The target is a VOC domain-containing protein from unclassified Candidatus Omnitrophota: MRFGHVAITVSDLERSELFYEHVFGFLRIDKIRDKEFTISIMKKDGIVLELFSALNSLSFPGYRKNLETDLRTCGVKHFAFSVDDIEKEYNRLKDKGVEFLTGIKSLNAKTRYFFIRDPDGIFIEIVQDNE

The starting binder is a nanobody, numbered sequentially along its chain: QVQLQESGGGLVQPGGSLRLSCAASGFTISRYLMGWFRQAPGKEREFVAASSSVIGRTNYADSVKGRFTISTDNAKNTVYLQMNSLNSGDTAVYYCAASRDLTLGRTDEKYYDYWGQGTQVTVSS

Here is the predicted structure of the unmutated complex.
Amino acid sequence: MRFGHVAITVSDLERSELFYEHVFGFLRIDKIRDKEFTISIMKKDGIVLELFSALNSLSFPGYRKNLETDLRTCGVKHFAFSVDDIEKEYNRLKDKGVEFLTGIKSLNAKTRYFFIRDPDGIFIEIVQDNE
Amino acid sequence: QVQLQESGGGLVQPGGSLRLSCAASGFTISRYLMGWFRQAPGKEREFVAASSSVIGRTNYADSVKGRFTISTDNAKNTVYLQMNSLNSGDTAVYYCAASRDLTLGRTDEKYYDYWGQGTQVTVSS
């Protein structure tokens, strides 16, 4: 068994496709349409991200838009990308203009991280783990 | 065929306000980095503001922060520049531009692929 995918619901499918392509280099490899949903299958380096668009999507709740209150909420929290050089990635993302939640922080002696938001406010963690 | 057409330029007194419009055709502005540049006589064209609906954020030159606001109306495929508290240093030809590169931090004109013909803004004392 291997990790398959992460799925997120987005408010504007084409915008989110462009965001993940532009910011992280994902490419859409398939689009699945049914009566209520359109799903874009995005892929990069064996990682699969599914973008769901619904006709009557619900807004991301306010208590999940703040990292502190989101951490107290039961359910899936966020997804993360591991990077080799977190300072380089921080500067690259800053140049892109993405919304940062945090600067670079230390979890422990070997692990540093920061958070950004996608266009719908979904949290994305960038993490560097030294072995 | 891509076209950008600015309008709304004119003569204004110091401290006044003006709103520029840029109608786009041949592409959808919500998928591009949309920007405004300006060129004063005898000077190089300089960055004023940019907006990306994809990133969901804006960028401003320091000289216009707090006074100018870039915005979009995606239904009309139109970009605006609201200019408040104008002074003589704002006198220039203002150009609308679009870039396929969505990177807000890249403000050099060489990163923009499409350009309008410009509209004159004159702030007279």
């Amino acid at each position: 068994m291997r990790f398959g995918h992460v799925a997120i619901t987005v408010s504007d499918l084409e915008r989110s496709e462009l965001f993940y392509e532009h910011v992280f280099g994902f490419l859409r490899i398939d689009k699945i349409r049914d009566k209520e949903f359109t799903i874009s299958i995005m892929k990069k380096d064996g990682i699969v991200l599914e973008l769901f668009s619904a006709l009557n999507s619900l807004s991301f709740p306010g208590y999940r838009k703040n990292l502190e209150t989101d951490l107290r909420t039961c359910g899936v929290k966020h997804f993360a990308f591991s990077v080799d050089d977190i300072e380089k990635e921080y500067n690259r993302l800053k140049d892109k203009g993405v919304e940062f939640l945090t600067g670079i922080k230390s979890l422990n002696a070997k692990t540093r991280y920061f958070f950004i938001r996608d266009p719908d406010g979904i949290f994305i963690e960038i993490v560097q783990d030294n072995e | 065929q891509v076209q950008l057409q600015e309008s709304g330029g004119g003569l204004v007194q110091p401290g006044g306000s003006l709103r520029l419009s840029c109608a786009a055709s041949g592409f959808t502005i919500s998928r591009y980095l949309m920007g405004w540049f300006r060129q004063a006589p005898g000077k190089e064209r300089e960055f004023v503001a940019a907006s990306s609906s994809v990133i969901g954020r804006t960028n401003y030159a320091d000289s216009v922060k707090g006074r100018f606001t870039i915005s979009t109306d995606n239904a009309k495929n139109t970009v605006y520049l609201q200019m408040n508290s104008l002074n003589s240093g704002d006198t220039a030809v203002y150009y609308c531009a679009a870039s396929r590169d969505l990177t807000l931090g890249r403000t050099d004109e060489k990163y923009y692929d499409y350009w309008g013909q410009g509209t004159q803004v004159t702030v007279s004392s």

All structures and binding effects described here are computed predictions, not measurements.

The first design makes the swaps D101N+L102Y+L104I in the binder's CDR3. Asp101 grazes target His22, Leu102 rests against it, and Leu104 touches target Gly97 while sharing a backbone hydrogen bond with Lys96. With these swaps, predicted affinity falls sharply, and the starting design is kept. No reliable binding pose emerges, so the loss cannot be traced to a particular contact.

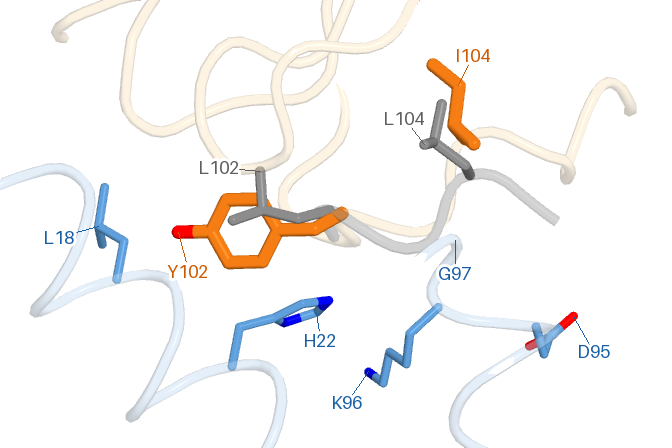
L102Y and L104I are shown near target His22, Lys96 and Gly97, with old side chains gray, new ones orange and target residues blue. Here and below, any dashes link polar atoms that lie close in one sampled model; the discussion ignores those that don't recur across predictions.

The next design is R57K+T103Y+G105Y. Binder Arg57, in CDR2, hydrogen-bonds to the backbone of target Gly97 and lies against Val98 and Glu99. Binder Thr103 contacts target His22, Asp95 and Lys96, and binder Gly105 pairs backbones with Asp95. The result is likely a far better binder than the start, and all three swaps are carried forward.

Lys57 keeps the hydrogen bond and adds a salt bridge to target Glu99. Tyr103 lies across target Arg92, Asp95 and Lys96, while Tyr105 keeps its backbone bond and covers Asp95 and Gly97. The backbone bond of binder Leu104 shifts to Asp95. The broad rings may suit this helix end by covering the carbon stems of its charged side chains, though this design isolates no single swap.

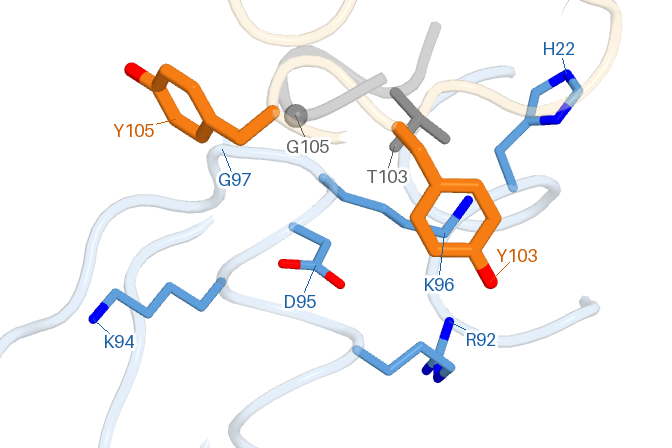
T103Y and G105Y are shown with target Arg92, Asp95, Lys96 and Gly97.

V54W+Y103N+Y105E replaces both tyrosines, along with binder Val54, which sits on target Leu18 and Phe19 and makes a backbone hydrogen bond to Arg15. Our model suggests that these swaps greatly hinder recognition of the target. No dependable pose is found. Tryptophan may be too bulky, asparagine too small, or glutamate repelled by target Asp95.

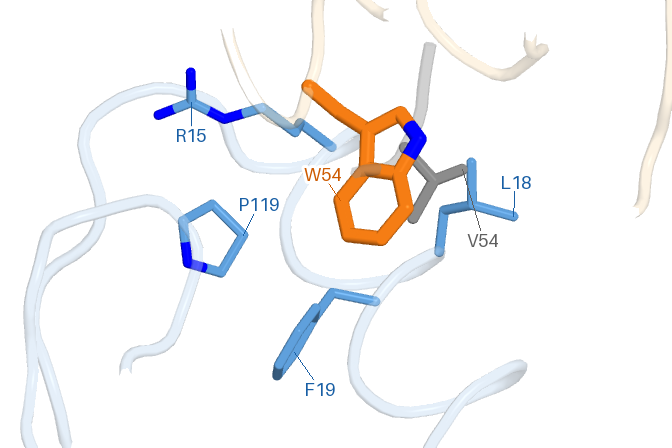
V54W is shown with target Arg15, Leu18, Phe19 and Pro119.

R31W+R100S removes two binder arginines. Arg31, in CDR1, forms a salt bridge with target Glu14 and touches Leu18, whereas Arg100, in CDR3, only brushes target His22. Predicted affinity after these swaps is much reduced. The pose is uncertain, but losing the salt bridge is a plausible cause.

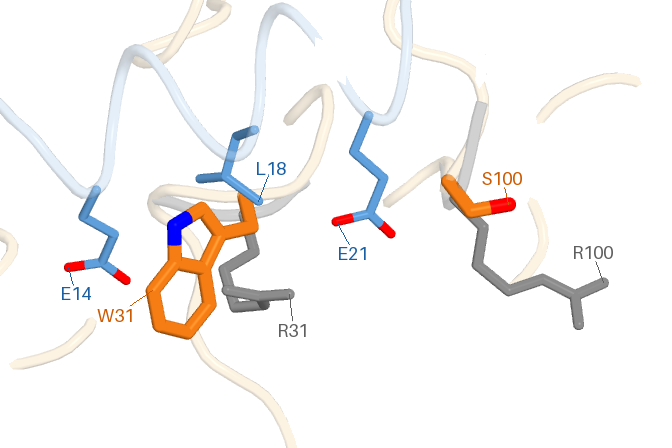
R31W+R100S is laid onto the earlier design's pose, beside target Glu14, Leu18 and Glu21.

Y103L changes only the binder tyrosine that covers target Arg92, Asp95 and Lys96. With this swap, the binder likely ranks far below the best design so far. It cannot be placed with confidence, which suggests that hydrophobicity alone does not substitute for tyrosine's flat ring and polar tip.

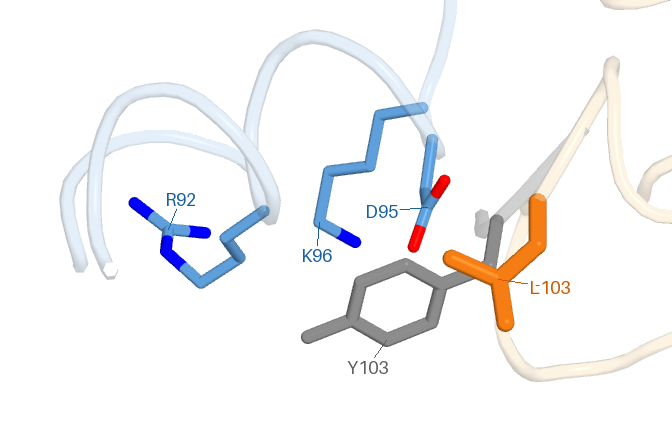
Y103L is shown with target Arg92, Asp95 and Lys96.

S53D+R100L alters two peripheral binder residues: Ser53 in CDR2 skims target Arg15, and Arg100 skims target His22. Following these swaps, the binder is predicted to bind more strongly, and both are kept. Asp53 makes a backbone hydrogen bond to Arg15, while Leu100 stays marginal. Binder Lys57 loses its salt bridge, and binder Ile55 loses contact with target Phe19 and Val98. A less positive binder may approach Arg15 more easily, but the contacts explain the gain only in part.

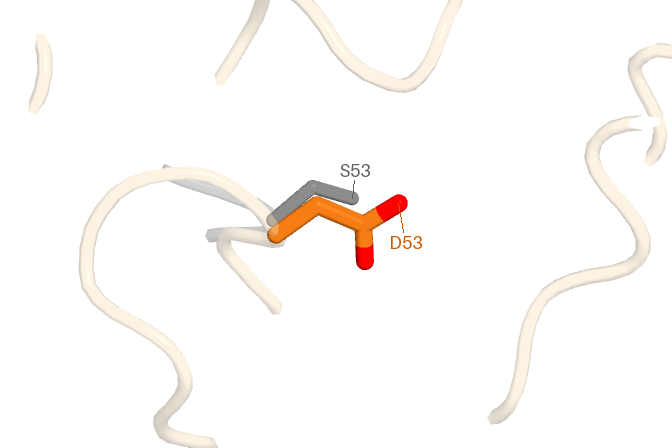
S53D is shown with no target residue close enough to draw.

I55V+L102N shortens binder Ile55, which rests on target Gly97, and puts a polar residue at binder position 102, against target His22. With this pair, expected affinity drops steeply below that of the best design so far. No clear pose results, and either swap could remove useful nonpolar contact.

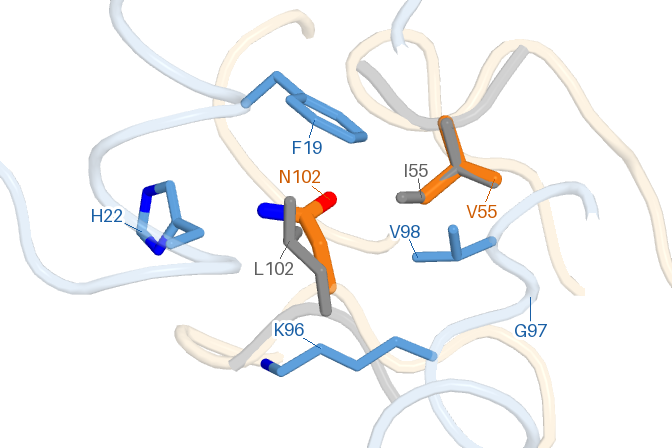
I55V+L102N is laid onto the earlier design's pose, near target Phe19, His22 and Gly97.

V54A trims the binder side chain that sits on target Leu18 and Phe19. This is likely a much poorer binder than the best design so far. Ala54 still reaches Leu18 but misses Phe19, and the backbone bonds from binder positions 53 and 54 to target Arg15 disappear. Binder Ile55 regains target Phe19 and Val98 without making up the loss. Valine's branched side chain probably both fills this hydrophobic patch and positions the loop.

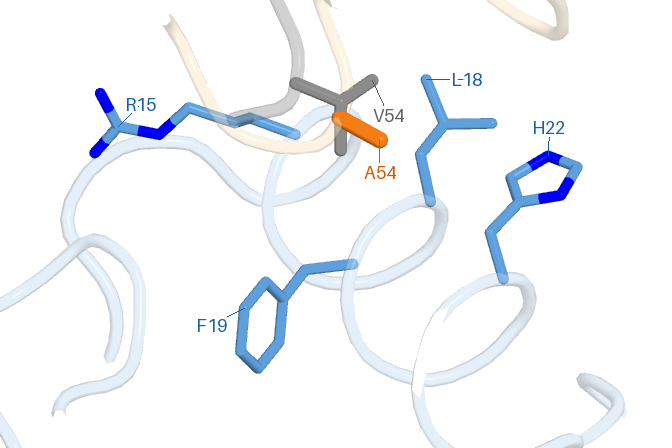
V54A is shown with target Arg15, Leu18, Phe19 and His22.

Y103H puts a different ring at the binder position facing target Arg92, Asp95 and Lys96. Our model suggests that the swap severely impairs recognition. His103 loses Arg92 and scarcely reaches the other two. Since leucine also fares poorly here, the site seems to favor the full reach of tyrosine's ring and hydroxyl.

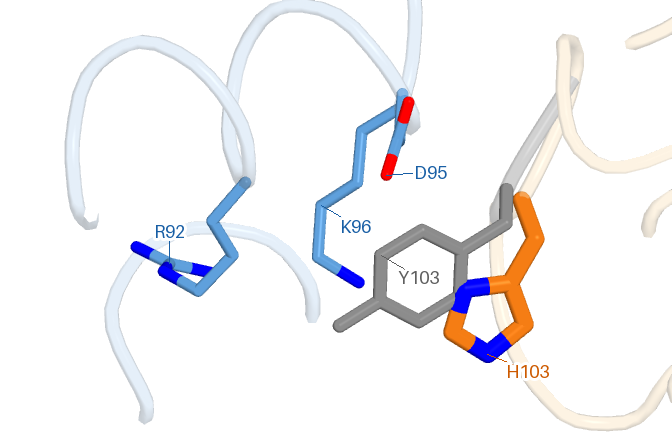
Y103H is shown with target Arg92, Asp95 and Lys96.

L104S replaces binder Leu104, whose contact with target Asp95 is a hydrogen bond between backbones. Computed affinity after the swap is greatly reduced, and the pose is unresolved. Serine could make the same bond, so the contacts do not explain this. Leucine may instead support the shape of CDR3.

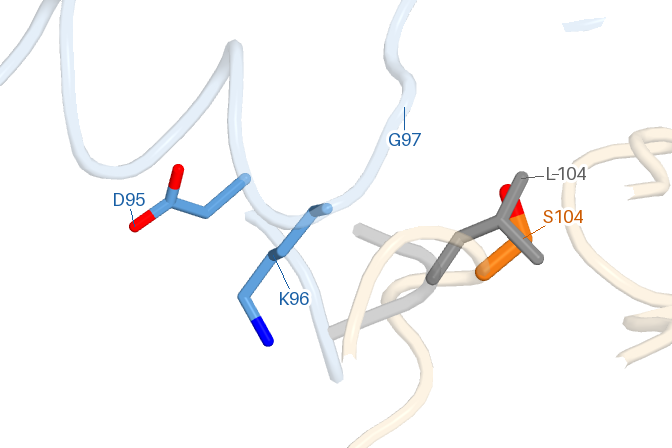
L104S is laid onto the earlier design's pose, beside target Asp95, Lys96 and Gly97.

Y105G restores the original glycine where binder Tyr105 covers target Asp95 and Gly97 and pairs backbones with Asp95. With this swap, the binder likely ranks well below the best design so far, and no reliable pose remains. Glycine makes that backbone bond in the starting design, so the tyrosine probably contributes through ring contact or by restraining the loop.

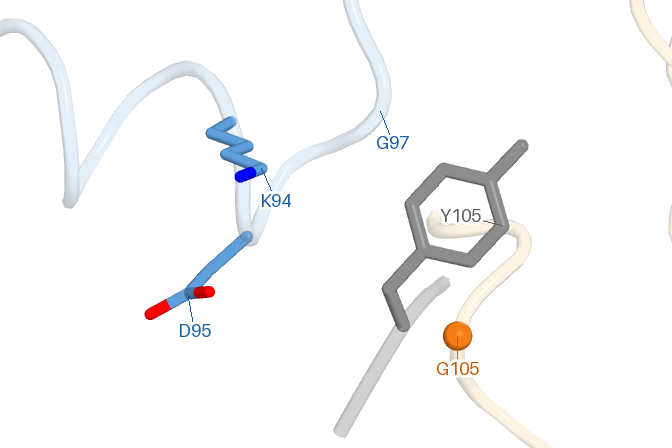
Y105G is shown with target Lys94, Asp95 and Gly97.

R31N+L100F+R106F changes binder Arg31 and Arg106, which form salt bridges with target Glu14 and Asp95 respectively, and binder Leu100, at the edge of target His22. Following these swaps, the binder is predicted to bind far more weakly. Its placement is uncertain. Losing two charge pairs is a reasonable explanation, although the added aromatic bulk could also matter.

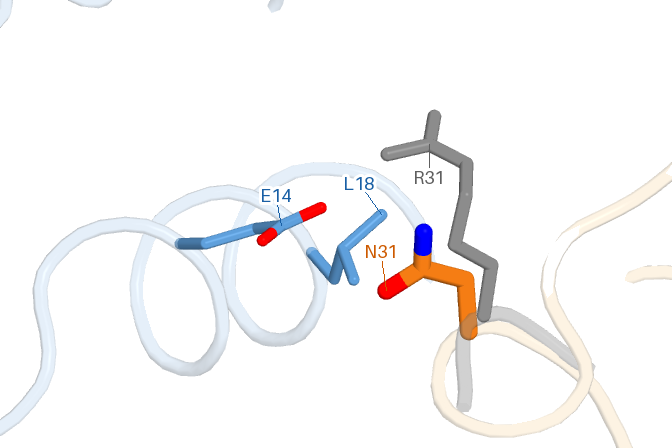
R31N is laid onto the earlier design's pose, beside target Glu14 and Leu18.

D53G+L102D replaces binder Asp53, whose backbone bonds to target Arg15, and binder Leu102, which leans on target His22. With these swaps, modelled affinity falls. Gly53 has no lasting contact, and Asp102 only grazes target His22 and Lys96. Binder Val54 slips from target Arg15 and Phe19 toward His22, while binder Arg31 trades target Glu14 for Glu21. A looser CDR2, a charge in place of leucine, or both may be responsible.

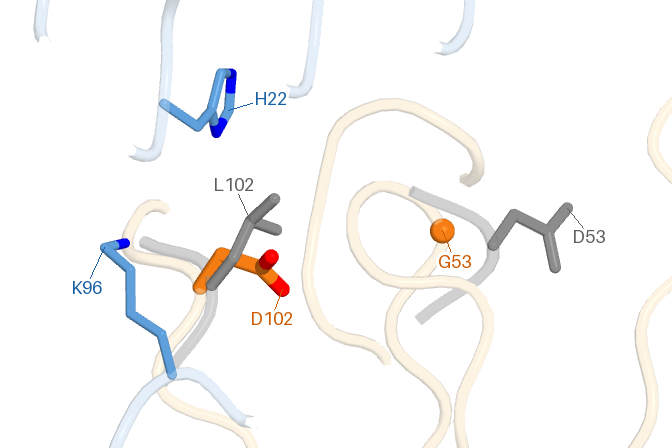
L102D and D53G are shown with target His22 and Lys96.

S30R lengthens binder Ser30, a CDR1 residue that just reaches target Leu18. This is likely a better binder than the best design so far, and the swap is kept. Arg30 forms salt bridges with target Asp12 and Glu14 and lies against Arg15. Binder Arg31 moves from Glu14 to target Glu21 and adds a backbone hydrogen bond to His22. The gain probably comes from two arginines now engaging three acidic residues.

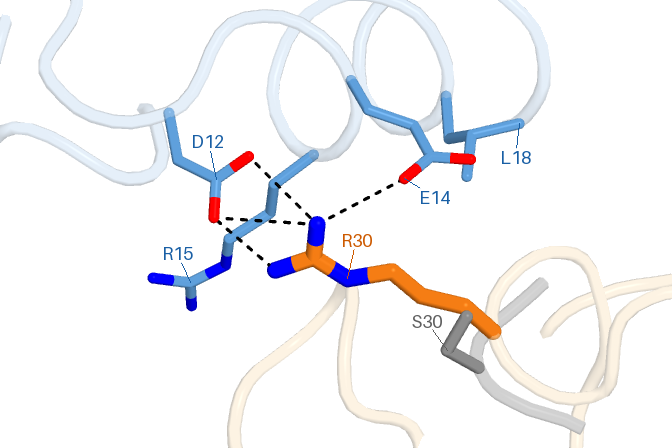
S30R is shown with target Asp12, Glu14, Arg15 and Leu18.

L102M+L104K exchanges two binder leucines, the first resting on target His22 and the second bonded through its backbone to target Asp95. Our model suggests that the pair strongly hinders recognition, and it yields no trustworthy pose. Lysine may sit poorly near target Lys96 or disturb the loop, but methionine's share cannot be separated out.

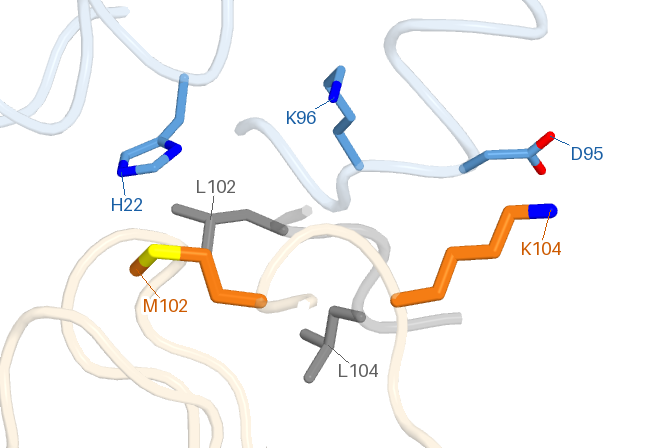
L102M+L104K is shown with target His22, Asp95 and Lys96.

I55T+L102Y changes binder Ile55, on target Gly97, and binder Leu102, on target His22. Predicted affinity after these swaps is much reduced. Both new residues keep those partners, and binder Lys57 and Asp101 even gain hydrogen bonds. However, binder Arg30, Asp53 and Val54 all lose their contacts with target Arg15, suggesting a costly shift in how the loops sit.

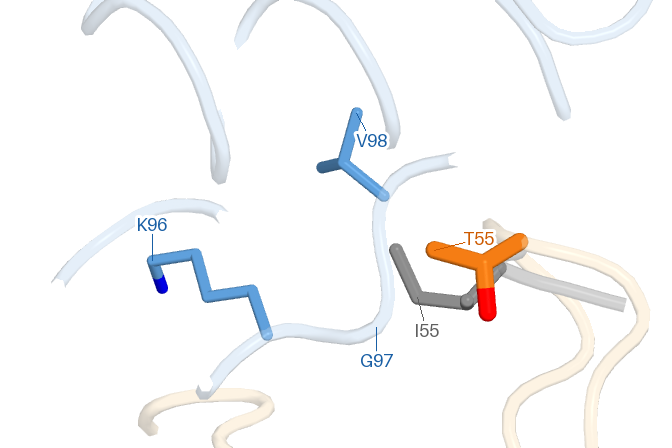
I55T is shown with target Lys96, Gly97 and Val98.

The best design overall is S30R+S53D+R57K+R100L+T103Y+G105Y. It is predicted to bind far better than the start, with a confidently modelled interface.

Its sequence is: QVQLQESGGGLVQPGGSLRLSCAASGFTIRRYLMGWFRQAPGKEREFVAASSDVIGKTNYADSVKGRFTISTDNAKNTVYLQMNSLNSGDTAVYYCAASLDLYLYRTDEKYYDYWGQGTQVTVSS

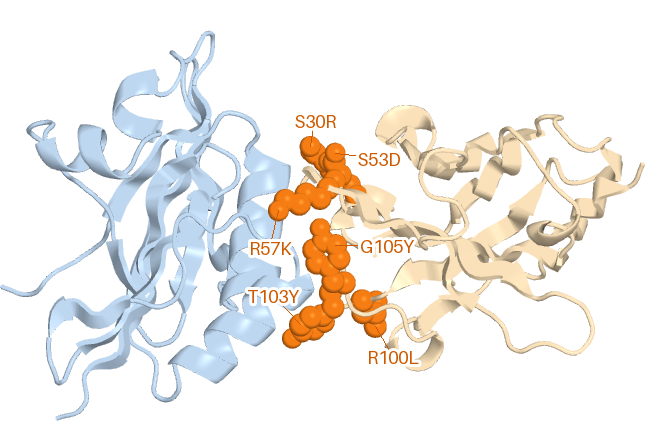
The final complex is shown with the target pale blue, the binder pale orange and side chains that differ from the start as orange spheres.

The predictions favor a binder that holds two stretches of this target. Along target Asp12 to His22, they favor arginines at binder positions 30 and 31 for the acidic side chains, valine at 54 for target Leu18 and Phe19, and backbone bonds from binder Asp53 and Val54 to target Arg15. Along target Arg92 to Gly97, they favor tyrosines at binder positions 103 and 105, leucine at 104, and backbone pairing with target Asp95, which also forms a salt bridge with binder Arg106.

Binder Ile55 and Lys57 against target Gly97, and binder Leu102 against target His22, complete the preferred interface. The evidence for these, as for binder positions 31, 53 and 106, comes only from combined swaps. The predictions argue most directly against shrinking binder Val54, giving either tyrosine a smaller side chain, or making Leu104 polar. They also disfavor combinations that remove the binder's salt-bridging arginines or pull CDR2 away from target Arg15.